Mutating an antibody Fv against a bacterial ester cyclase

The target is a bacterial ester cyclase, or possibly one domain of it: MERFTSEFLPTGDPALARKFISPDVVMHFGGGTQQGRDMYLGIVAANMKAFPDLKWTVEDMRAEGDTVAIRYTMTGTHEGPFAGVEATGRAIRAESMAFYRLAHGKIVEERAQLDMLSILQQMGAIPAP

The starting Fv, numbered sequentially along each chain, is: VH: EVQLVQSGPEVKKPGASIKVSCRASGYTFTGGLLTWVRQAPGQGLEWMGWIYPKFNIKNSAQKFQGRVTMTTDTSTSTAYMEVRSLRSDDTAVYYCARLRNVEVSSNFQDYWGQGTLVTVSS VL: DIVMTQSPLSLPVTLGQPASISCRSSRGLVDSHGDTWLNWFQQRPGQSPRRLIHNVSNRLSGVPDRFSGSGSRTDFTLKISRVEAEDVGVYYCMQTLVDPLTFGQGTKVEIK

A model of the two together, with the target as the first chain:
Amino acid sequence: MERFTSEFLPTGDPALARKFISPDVVMHFGGGTQQGRDMYLGIVAANMKAFPDLKWTVEDMRAEGDTVAIRYTMTGTHEGPFAGVEATGRAIRAESMAFYRLAHGKIVEERAQLDMLSILQQMGAIPAP
Amino acid sequence: EVQLVQSGPEVKKPGASIKVSCRASGYTFTGGLLTWVRQAPGQGLEWMGWIYPKFNIKNSAQKFQGRVTMTTDTSTSTAYMEVRSLRSDDTAVYYCARLRNVEVSSNFQDYWGQGTLVTVSS
Amino acid sequence: DIVMTQSPLSLPVTLGQPASISCRSSRGLVDSHGDTWLNWFQQRPGQSPRRLIHNVSNRLSGVPDRFSGSGSRTDFTLKISRVEAEDVGVYYCMQTLVDPLTFGQGTKVEIK
Repeated sequence: MERFTSEFLPTGDPALARKFISPDVVMHFGGGTQQGRDMYLGIVAANMKAFPDLKWTVEDMRAEGDTVAIRYTMTGTHEGPFAGVEATGRAIRAESMAFYRLAHGKIVEERAQLDMLSILQQMGAIPAP
Repeated sequence: EVQLVQSGPEVKKPGASIKVSCRASGYTFTGGLLTWVRQAPGQGLEWMGWIYPKFNIKNSAQKFQGRVTMTTDTSTSTAYMEVRSLRSDDTAVYYCARLRNVEVSSNFQDYWGQGTLVTVSS
Repeated sequence: DIVMTQSPLSLPVTLGQPASISCRSSRGLVDSHGDTWLNWFQQRPGQSPRRLIHNVSNRLSGVPDRFSGSGSRTDFTLKISRVEAEDVGVYYCMQTLVDPLTFGQGTKVEIK
């Protein structure tokens, strides 16, 4: 996992995706389920297009058995469409958490949550509390 | 062409419920905030709540919490607002609106439903 | 809650003359990015409301340039440089900075 976070996440490189991510990866993002490494790469590419300076900082990492849990701080500048919101130029900072299940040295399943309420508030898409 | 089409007027007795529908077309329904506003006869505008359909994130004014439920059906691009335990002072025109809360471009546009008159009388 | 206070509540005007509506908020409407979340709405008789102005002074698409907004922090003004017959209606200021979103009481503009 350490190399996935340091090498793949900053770049979204398809060659690195083949190294770390199973072709049959299952993703559970925001109440939806998607499958396939190409879908995973498409999601990563869309996020990097929306936030060209996107950075995932590992805050905590825990492992037990075949499961790794990571808490991230996500940072980026909103420069492209994201969550139905056109570019605002606003800097955002949000917490994310992900559970990764590994098999044969590759990610076969990811369940992740991103603090979308906070992101939408920071972009101005919804009012502050 | 963007449209928000609301359900027709209704007459209800006190204590009943009403569910107002708001069908969107011509824009990406999940991609923005949908707001509910009401206007009692001869009165000003009153914000009731908003919903962000893509993530099912919502908030409503405290005076309506416990009586109002906002939902969406993304497969039909339709928002719903239910008001329970109706009182005579809930008589109003109820509007749905797509109100953008961010500055995006010089073509910043809002969309409003035609309004739904709900009359609560004994 | 942010209280929005308009004055006057009734504004009789002569066609072709200027009109001015004030709105005061109970706190500043500026966010951390420097945007000011003050809006002006118009409601013509028998119609749904429409937004004229966002971010204090920015006209929405299709809004005539005779409408202008100004102000800062807590004190805001909507001006109509030359009132036309189609400008009859009720005008509301609204803050969209924080929940609950709040409107002013409305200002009824009528032709004398």

All structures and outcomes here are computed predictions, and none has been measured in the laboratory.

The first step is VH L33V, in CDR-H1, where the leucine packs against the target's Ile126. The variant is a poorer predicted binder, and the starting Fv remains the working design. No reliable pose emerges, but valine is one carbon shorter and may not reach Ile126.

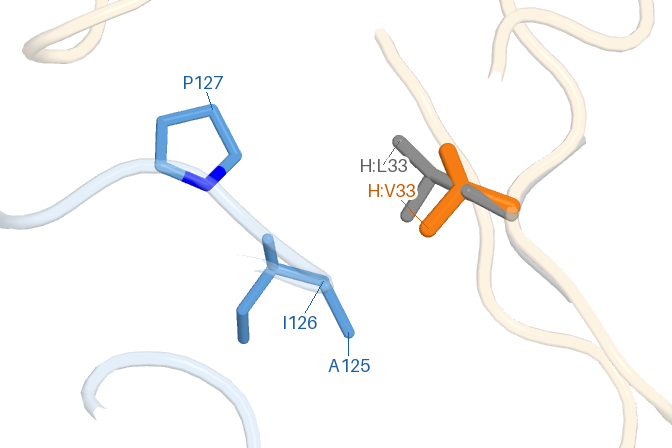
VH L33V beside target Ala125, Ile126 and Pro127, with the old side chain gray, the new one orange and target residues blue. Throughout, dashed lines are the polar contacts of just the one model drawn; some don't hold up in repeat predictions, and the text doesn't count them.

The next step pairs VH V102I with VL D35Y. VH Val102, in CDR-H3, rests on target Val85 and Ala125, while VL Asp35, in CDR-L1, forms a salt bridge with target Arg90. Predicted binding is essentially unchanged, and neither mutation is kept. The isoleucine lies against target Thr88, Arg90 and Gly124, and the tyrosine only grazes Arg90. Either this salt bridge is dispensable or new contacts, including a hydrogen bond from VL His33 to Arg90, offset its loss.

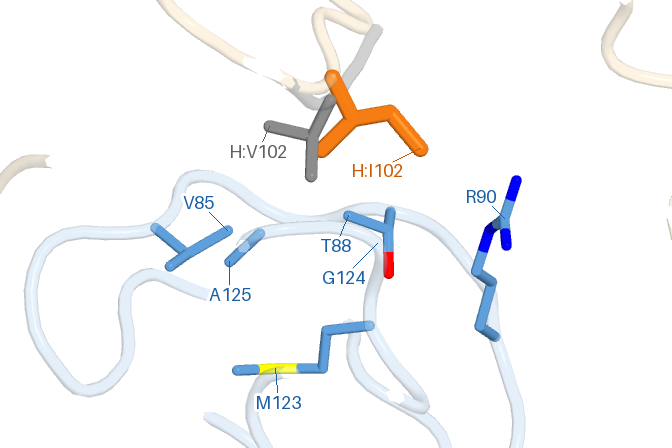
VH V102I with target Val85, Thr88, Arg90 and Met123 through Ala125.

VH W50D and F55N alter two aromatics in CDR-H2. Trp50 covers target Ile126 and Pro127, and Phe55 contacts target Ala83, Met116 and Leu120. The result is a large predicted loss, so both are discarded. The complex cannot be modelled with confidence. Small polar side chains probably suit this hydrophobic surface badly, though the two effects cannot be separated.

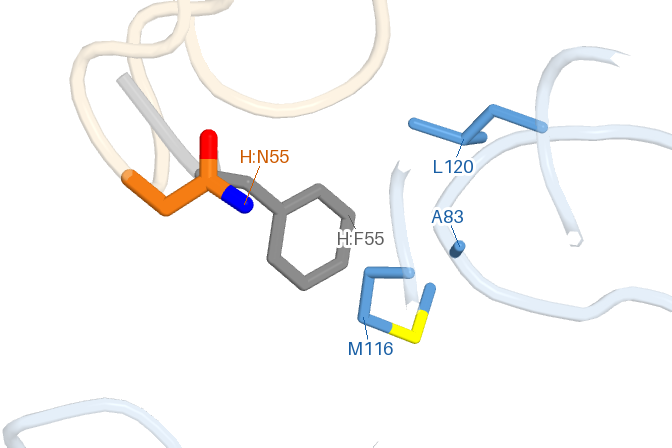
VH F55N, laid onto the earlier design's pose, with target Ala83, Met116 and Leu120.

VL H33Y comes with VL V98T. His33 leans on target Arg90, and Val98, in CDR-L3, touches target Ala128. This variant is superior by the score and becomes the working design. Tyr33 still packs on Arg90, but also reaches target Gln122 and hydrogen-bonds to the backbone of Ala91 in a target strand. Thr98, similar to valine in shape, hydrogen-bonds to the backbone of target Ala128 and Pro129. Each mutation supplies a hydroxyl near exposed backbone, and either or both could account for the gain.

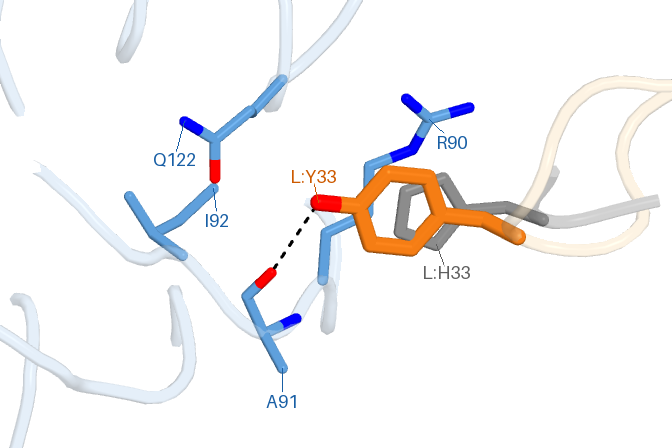
VL H33Y with target Arg90, Ala91, Ile92 and Gln122.

The following step combines VH L33F, at the contact with target Ile126, and VL D31H, at a second aspartate salt-bridged to target Arg90. Together they are expected to reduce affinity sharply, and the working design stands. With no trustworthy pose, the cause is uncertain: phenylalanine may crowd its site, and histidine lacks the negative charge that complements arginine.

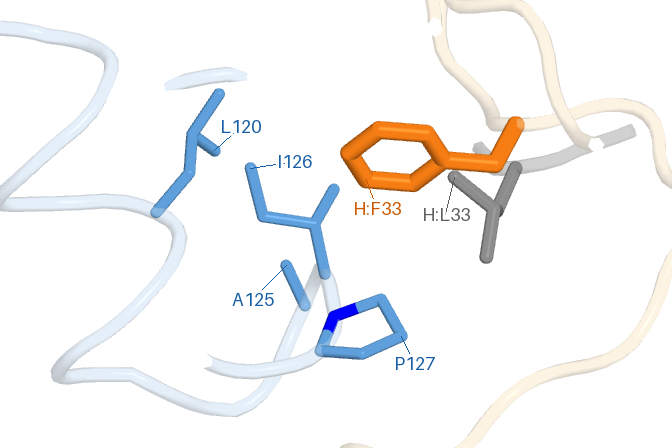
VH L33F, laid onto the earlier design's pose, with target Leu120 and Ala125 through Pro127.

VH F55I is then tried with VL D31F, replacing the ring on target Ala83, Met116 and Leu120 and the carboxylate beside target Arg90. The variant is a much poorer predicted binder and is dropped. Its placement is unresolved. Isoleucine stays hydrophobic but lacks a broad flat face, and phenylalanine cannot form a salt bridge, so either could be responsible.

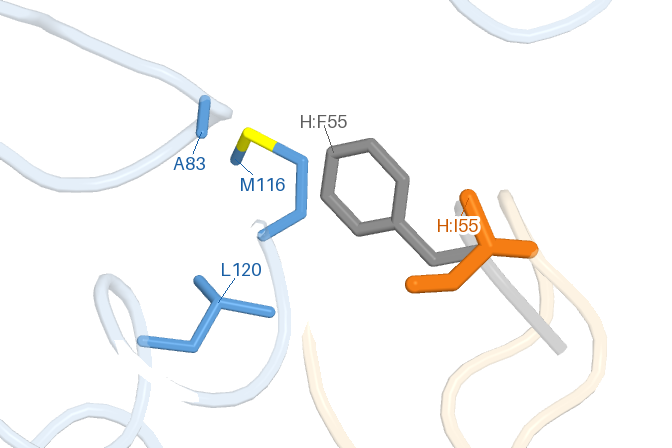
VH F55I, laid onto the earlier design's pose, with target Ala83, Met116 and Leu120.

VL W37Q changes the CDR-L1 tryptophan that lies against target Gly124. On its own it brings a large predicted loss and is not retained. No dependable pose is found. Glycine has no side chain, so a flat ring can settle close to its backbone, a fit that flexible, polar glutamine probably cannot reproduce.

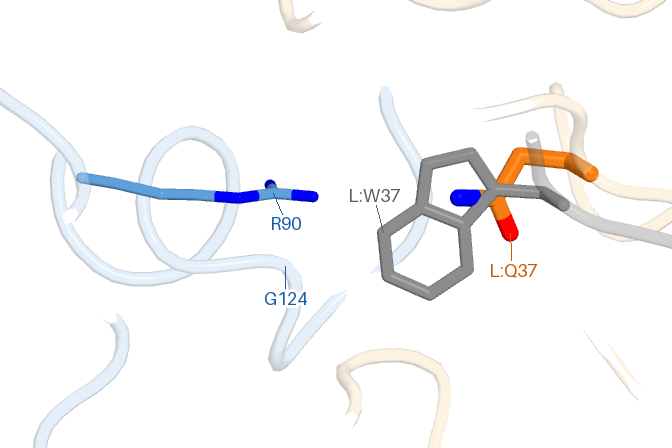
VL W37Q with target Arg90 and Gly124.

Next come VL D31Y and L101R. Asp31 pairs with target Arg90, and Leu101, in CDR-L3, packs on target Pro127. The variant is far inferior by the score and is set aside. It too lacks a convincing pose. Removing an acid and adding an arginine may disfavor the approach to Arg90, and a charged group is an unlikely partner for proline's nonpolar ring.

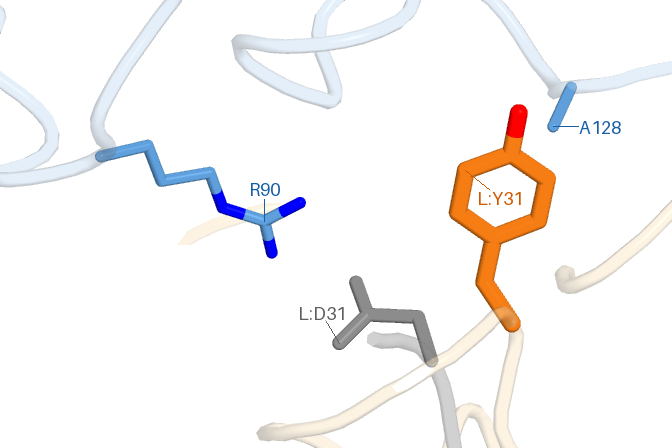
VL D31Y with target Arg90 and Ala128.

VL D99M replaces a CDR-L3 residue that touches target Pro127 and makes a backbone-to-backbone hydrogen bond with target Ala128. The mutation is expected to reduce affinity, so Asp99 stays. Methionine keeps both interactions and adds target Pro129. Elsewhere, however, VH Leu33 loses target Ile126, VH Trp50 loses Pro127, and VL Thr98 loses its bond to Ala128. One extra local contact apparently comes at the cost of the surrounding fit.

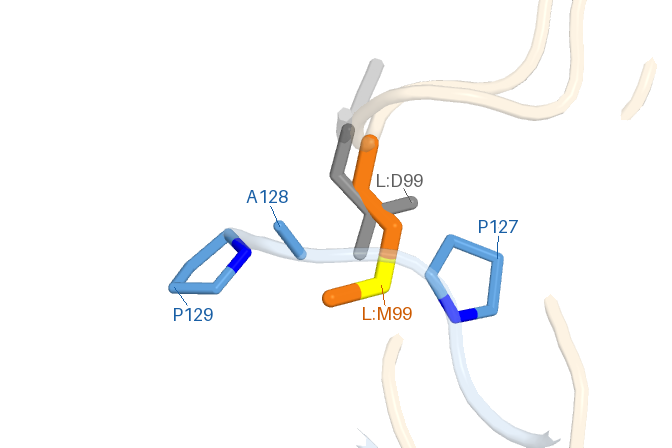
VL D99M with target Pro127, Ala128 and Pro129.

VH N101R and V104A both fall in CDR-H3. In the working design, Asn101 only brushes target Gly124, Ala125 and Pro127, while Val104 packs on target Glu86, Ala87 and Thr88. The pair gives a predicted gain and is carried forward. Arg101 hydrogen-bonds to the backbone of Gly124 and packs on target Ile126 and Pro127, using both its polar tip and its long stem. Ala104 keeps only slight contact with Glu86. The arginine is the more obvious explanation, but the smaller alanine might also help the loop settle.

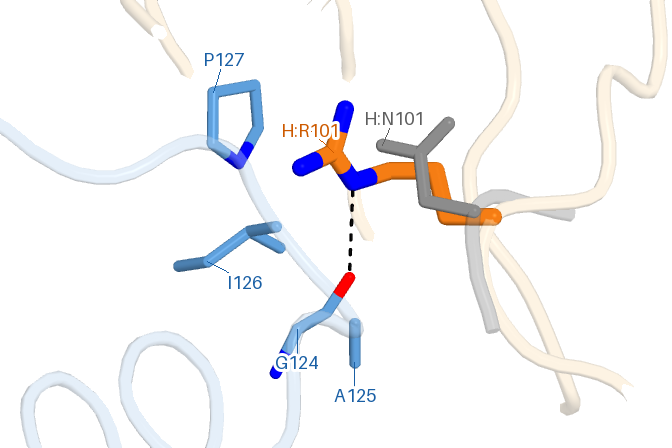
VH N101R with target Gly124 through Pro127.

VH W50M revisits the tryptophan over target Ile126 and Pro127. The variant is inferior by the score and is not adopted. Methionine touches both residues, and VH Ile57 gains contact with Ile126, but VH Leu33 loses it. The broad, rigid ring probably organizes this hydrophobic cluster better than a flexible chain does.

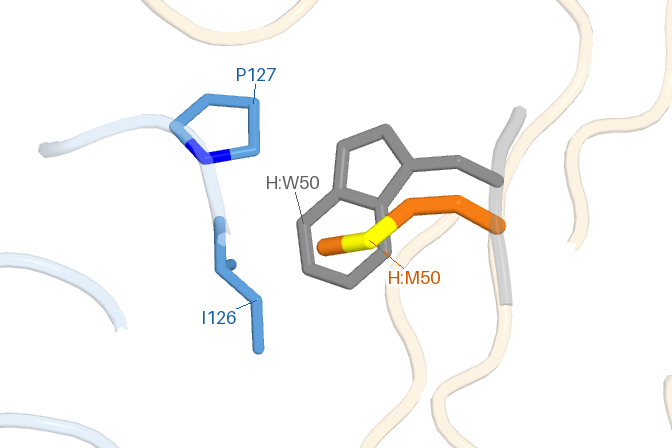
VH W50M with target Ile126 and Pro127.

VL W37Q returns, now with VL L97N. Trp37 rests on target Gly124, and Leu97, in CDR-L3, bonds through its backbone to that of target Ala128. A large predicted loss follows, leaving the working design unchanged. Gln37 merely skims target Arg90, and Asn97 hardly meets target Pro127 and Ala128. VL Thr98 also loses both its hydrogen bonds to the target, although VH Arg101 gains one. Because W37Q was already very costly alone, this step says little about Asn97.

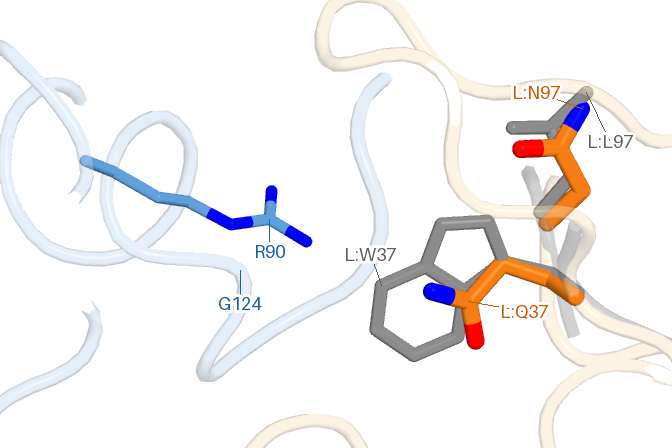
VL L97N and W37Q with target Arg90 and Gly124.

VH I57F alters a CDR-H2 residue whose only packing partner at this point is Leu117, in a target helix. The variant is a better predicted binder and takes over as the working design. Phenylalanine spans target Met116, Leu117 and Leu120, and VL Asp99 regains its backbone bond with target Ala128. The larger ring likely buries more of the helix's hydrophobic face, alongside VH Phe55.

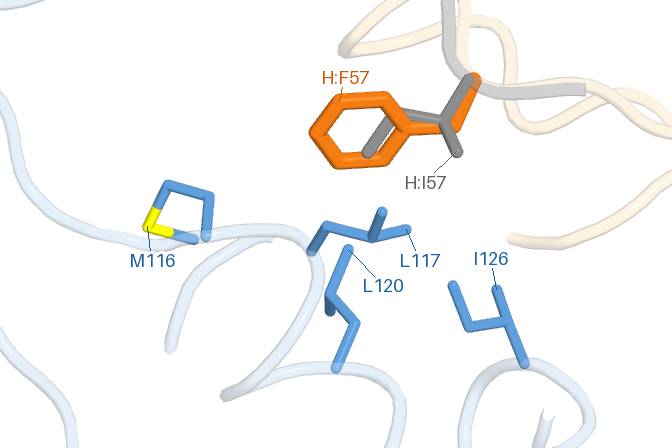
VH I57F with target Met116, Leu117, Leu120 and Ile126.

VH R101Y is combined with the reversion VL Y33H. Arg101 engages target Gly124, Ile126 and Pro127, while Tyr33 engages target Arg90, Ala91 and Gln122. These mutations are expected to reduce affinity greatly, and neither is kept. Tyr101 retains only Pro127, and His33 only Arg90. Two hydrogen bonds to the target backbone disappear along with some packing, which plausibly explains the loss without showing which position matters more.

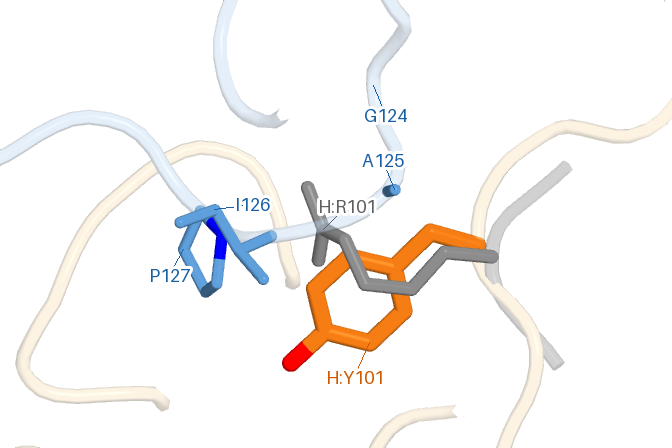
VH R101Y with target Gly124 through Pro127.

VL D31E lengthens the acid paired with target Arg90 by one carbon. It produces a predicted loss, so aspartate remains. The salt bridge survives, but VL Tyr33 loses target Gln122, VL Trp37 loses target Gly124, and VL Leu97 loses its bond to target Ala128. The longer side chain seems to nudge VL out of position, suggesting that reach matters here as well as charge.

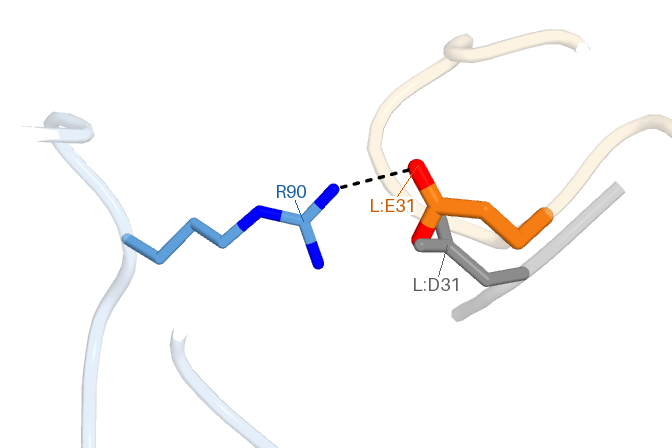
VL D31E with target Arg90.

The best design overall carries VH I57F, N101R and V104A with VL H33Y and V98T. It is a far better predicted binder than the starting Fv, although its interface is modelled with only moderate confidence.

Its sequence is: VH: EVQLVQSGPEVKKPGASIKVSCRASGYTFTGGLLTWVRQAPGQGLEWMGWIYPKFNFKNSAQKFQGRVTMTTDTSTSTAYMEVRSLRSDDTAVYYCARLRRVEASSNFQDYWGQGTLVTVSS VL: DIVMTQSPLSLPVTLGQPASISCRSSRGLVDSYGDTWLNWFQQRPGQSPRRLIHNVSNRLSGVPDRFSGSGSRTDFTLKISRVEAEDVGVYYCMQTLTDPLTFGQGTKVEIK

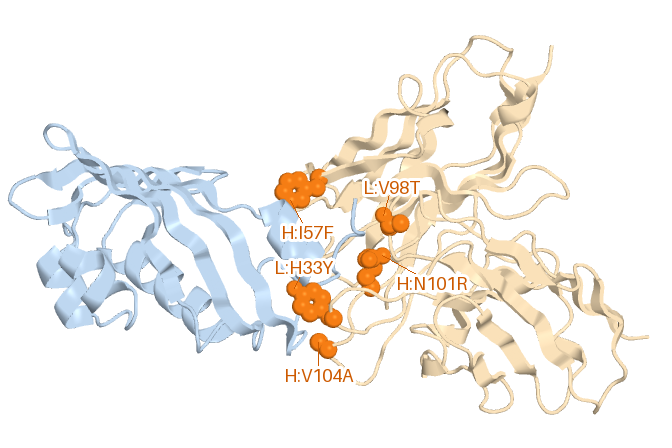
The whole final complex, with the target pale blue, the binder pale orange and side chains that differ from the start as orange spheres.

Against this target, the predictions favor broad hydrophobic coverage combined with hydrogen bonds to exposed backbone. Aromatic rings at VH 55 and 57 suit the helical patch of Met116, Leu117 and Leu120, with VH Tyr52 also touching Leu120. The target's Ile126 and Pro127 are best served, among the residues tried, by VH Leu33, VH Trp50 and VL Leu101, and its Gly124 by VL Trp37. The target backbone offers polar partners at Gly124 for VH Arg101, at Ala91 for VL Tyr33, and at Ala128 and Pro129 for VL Leu97, Thr98 and Asp99. Target Arg90 favors a short acid at VL 31, while the acid at VL 35 appears more negotiable.

The predictions argue against trading the interface aromatics for smaller or polar residues, resizing VH Leu33, and removing or lengthening the acid at VL 31, though several of these changes were seen only in pairs. They also caution against mutations that preserve their own contacts while loosening those of their neighbors.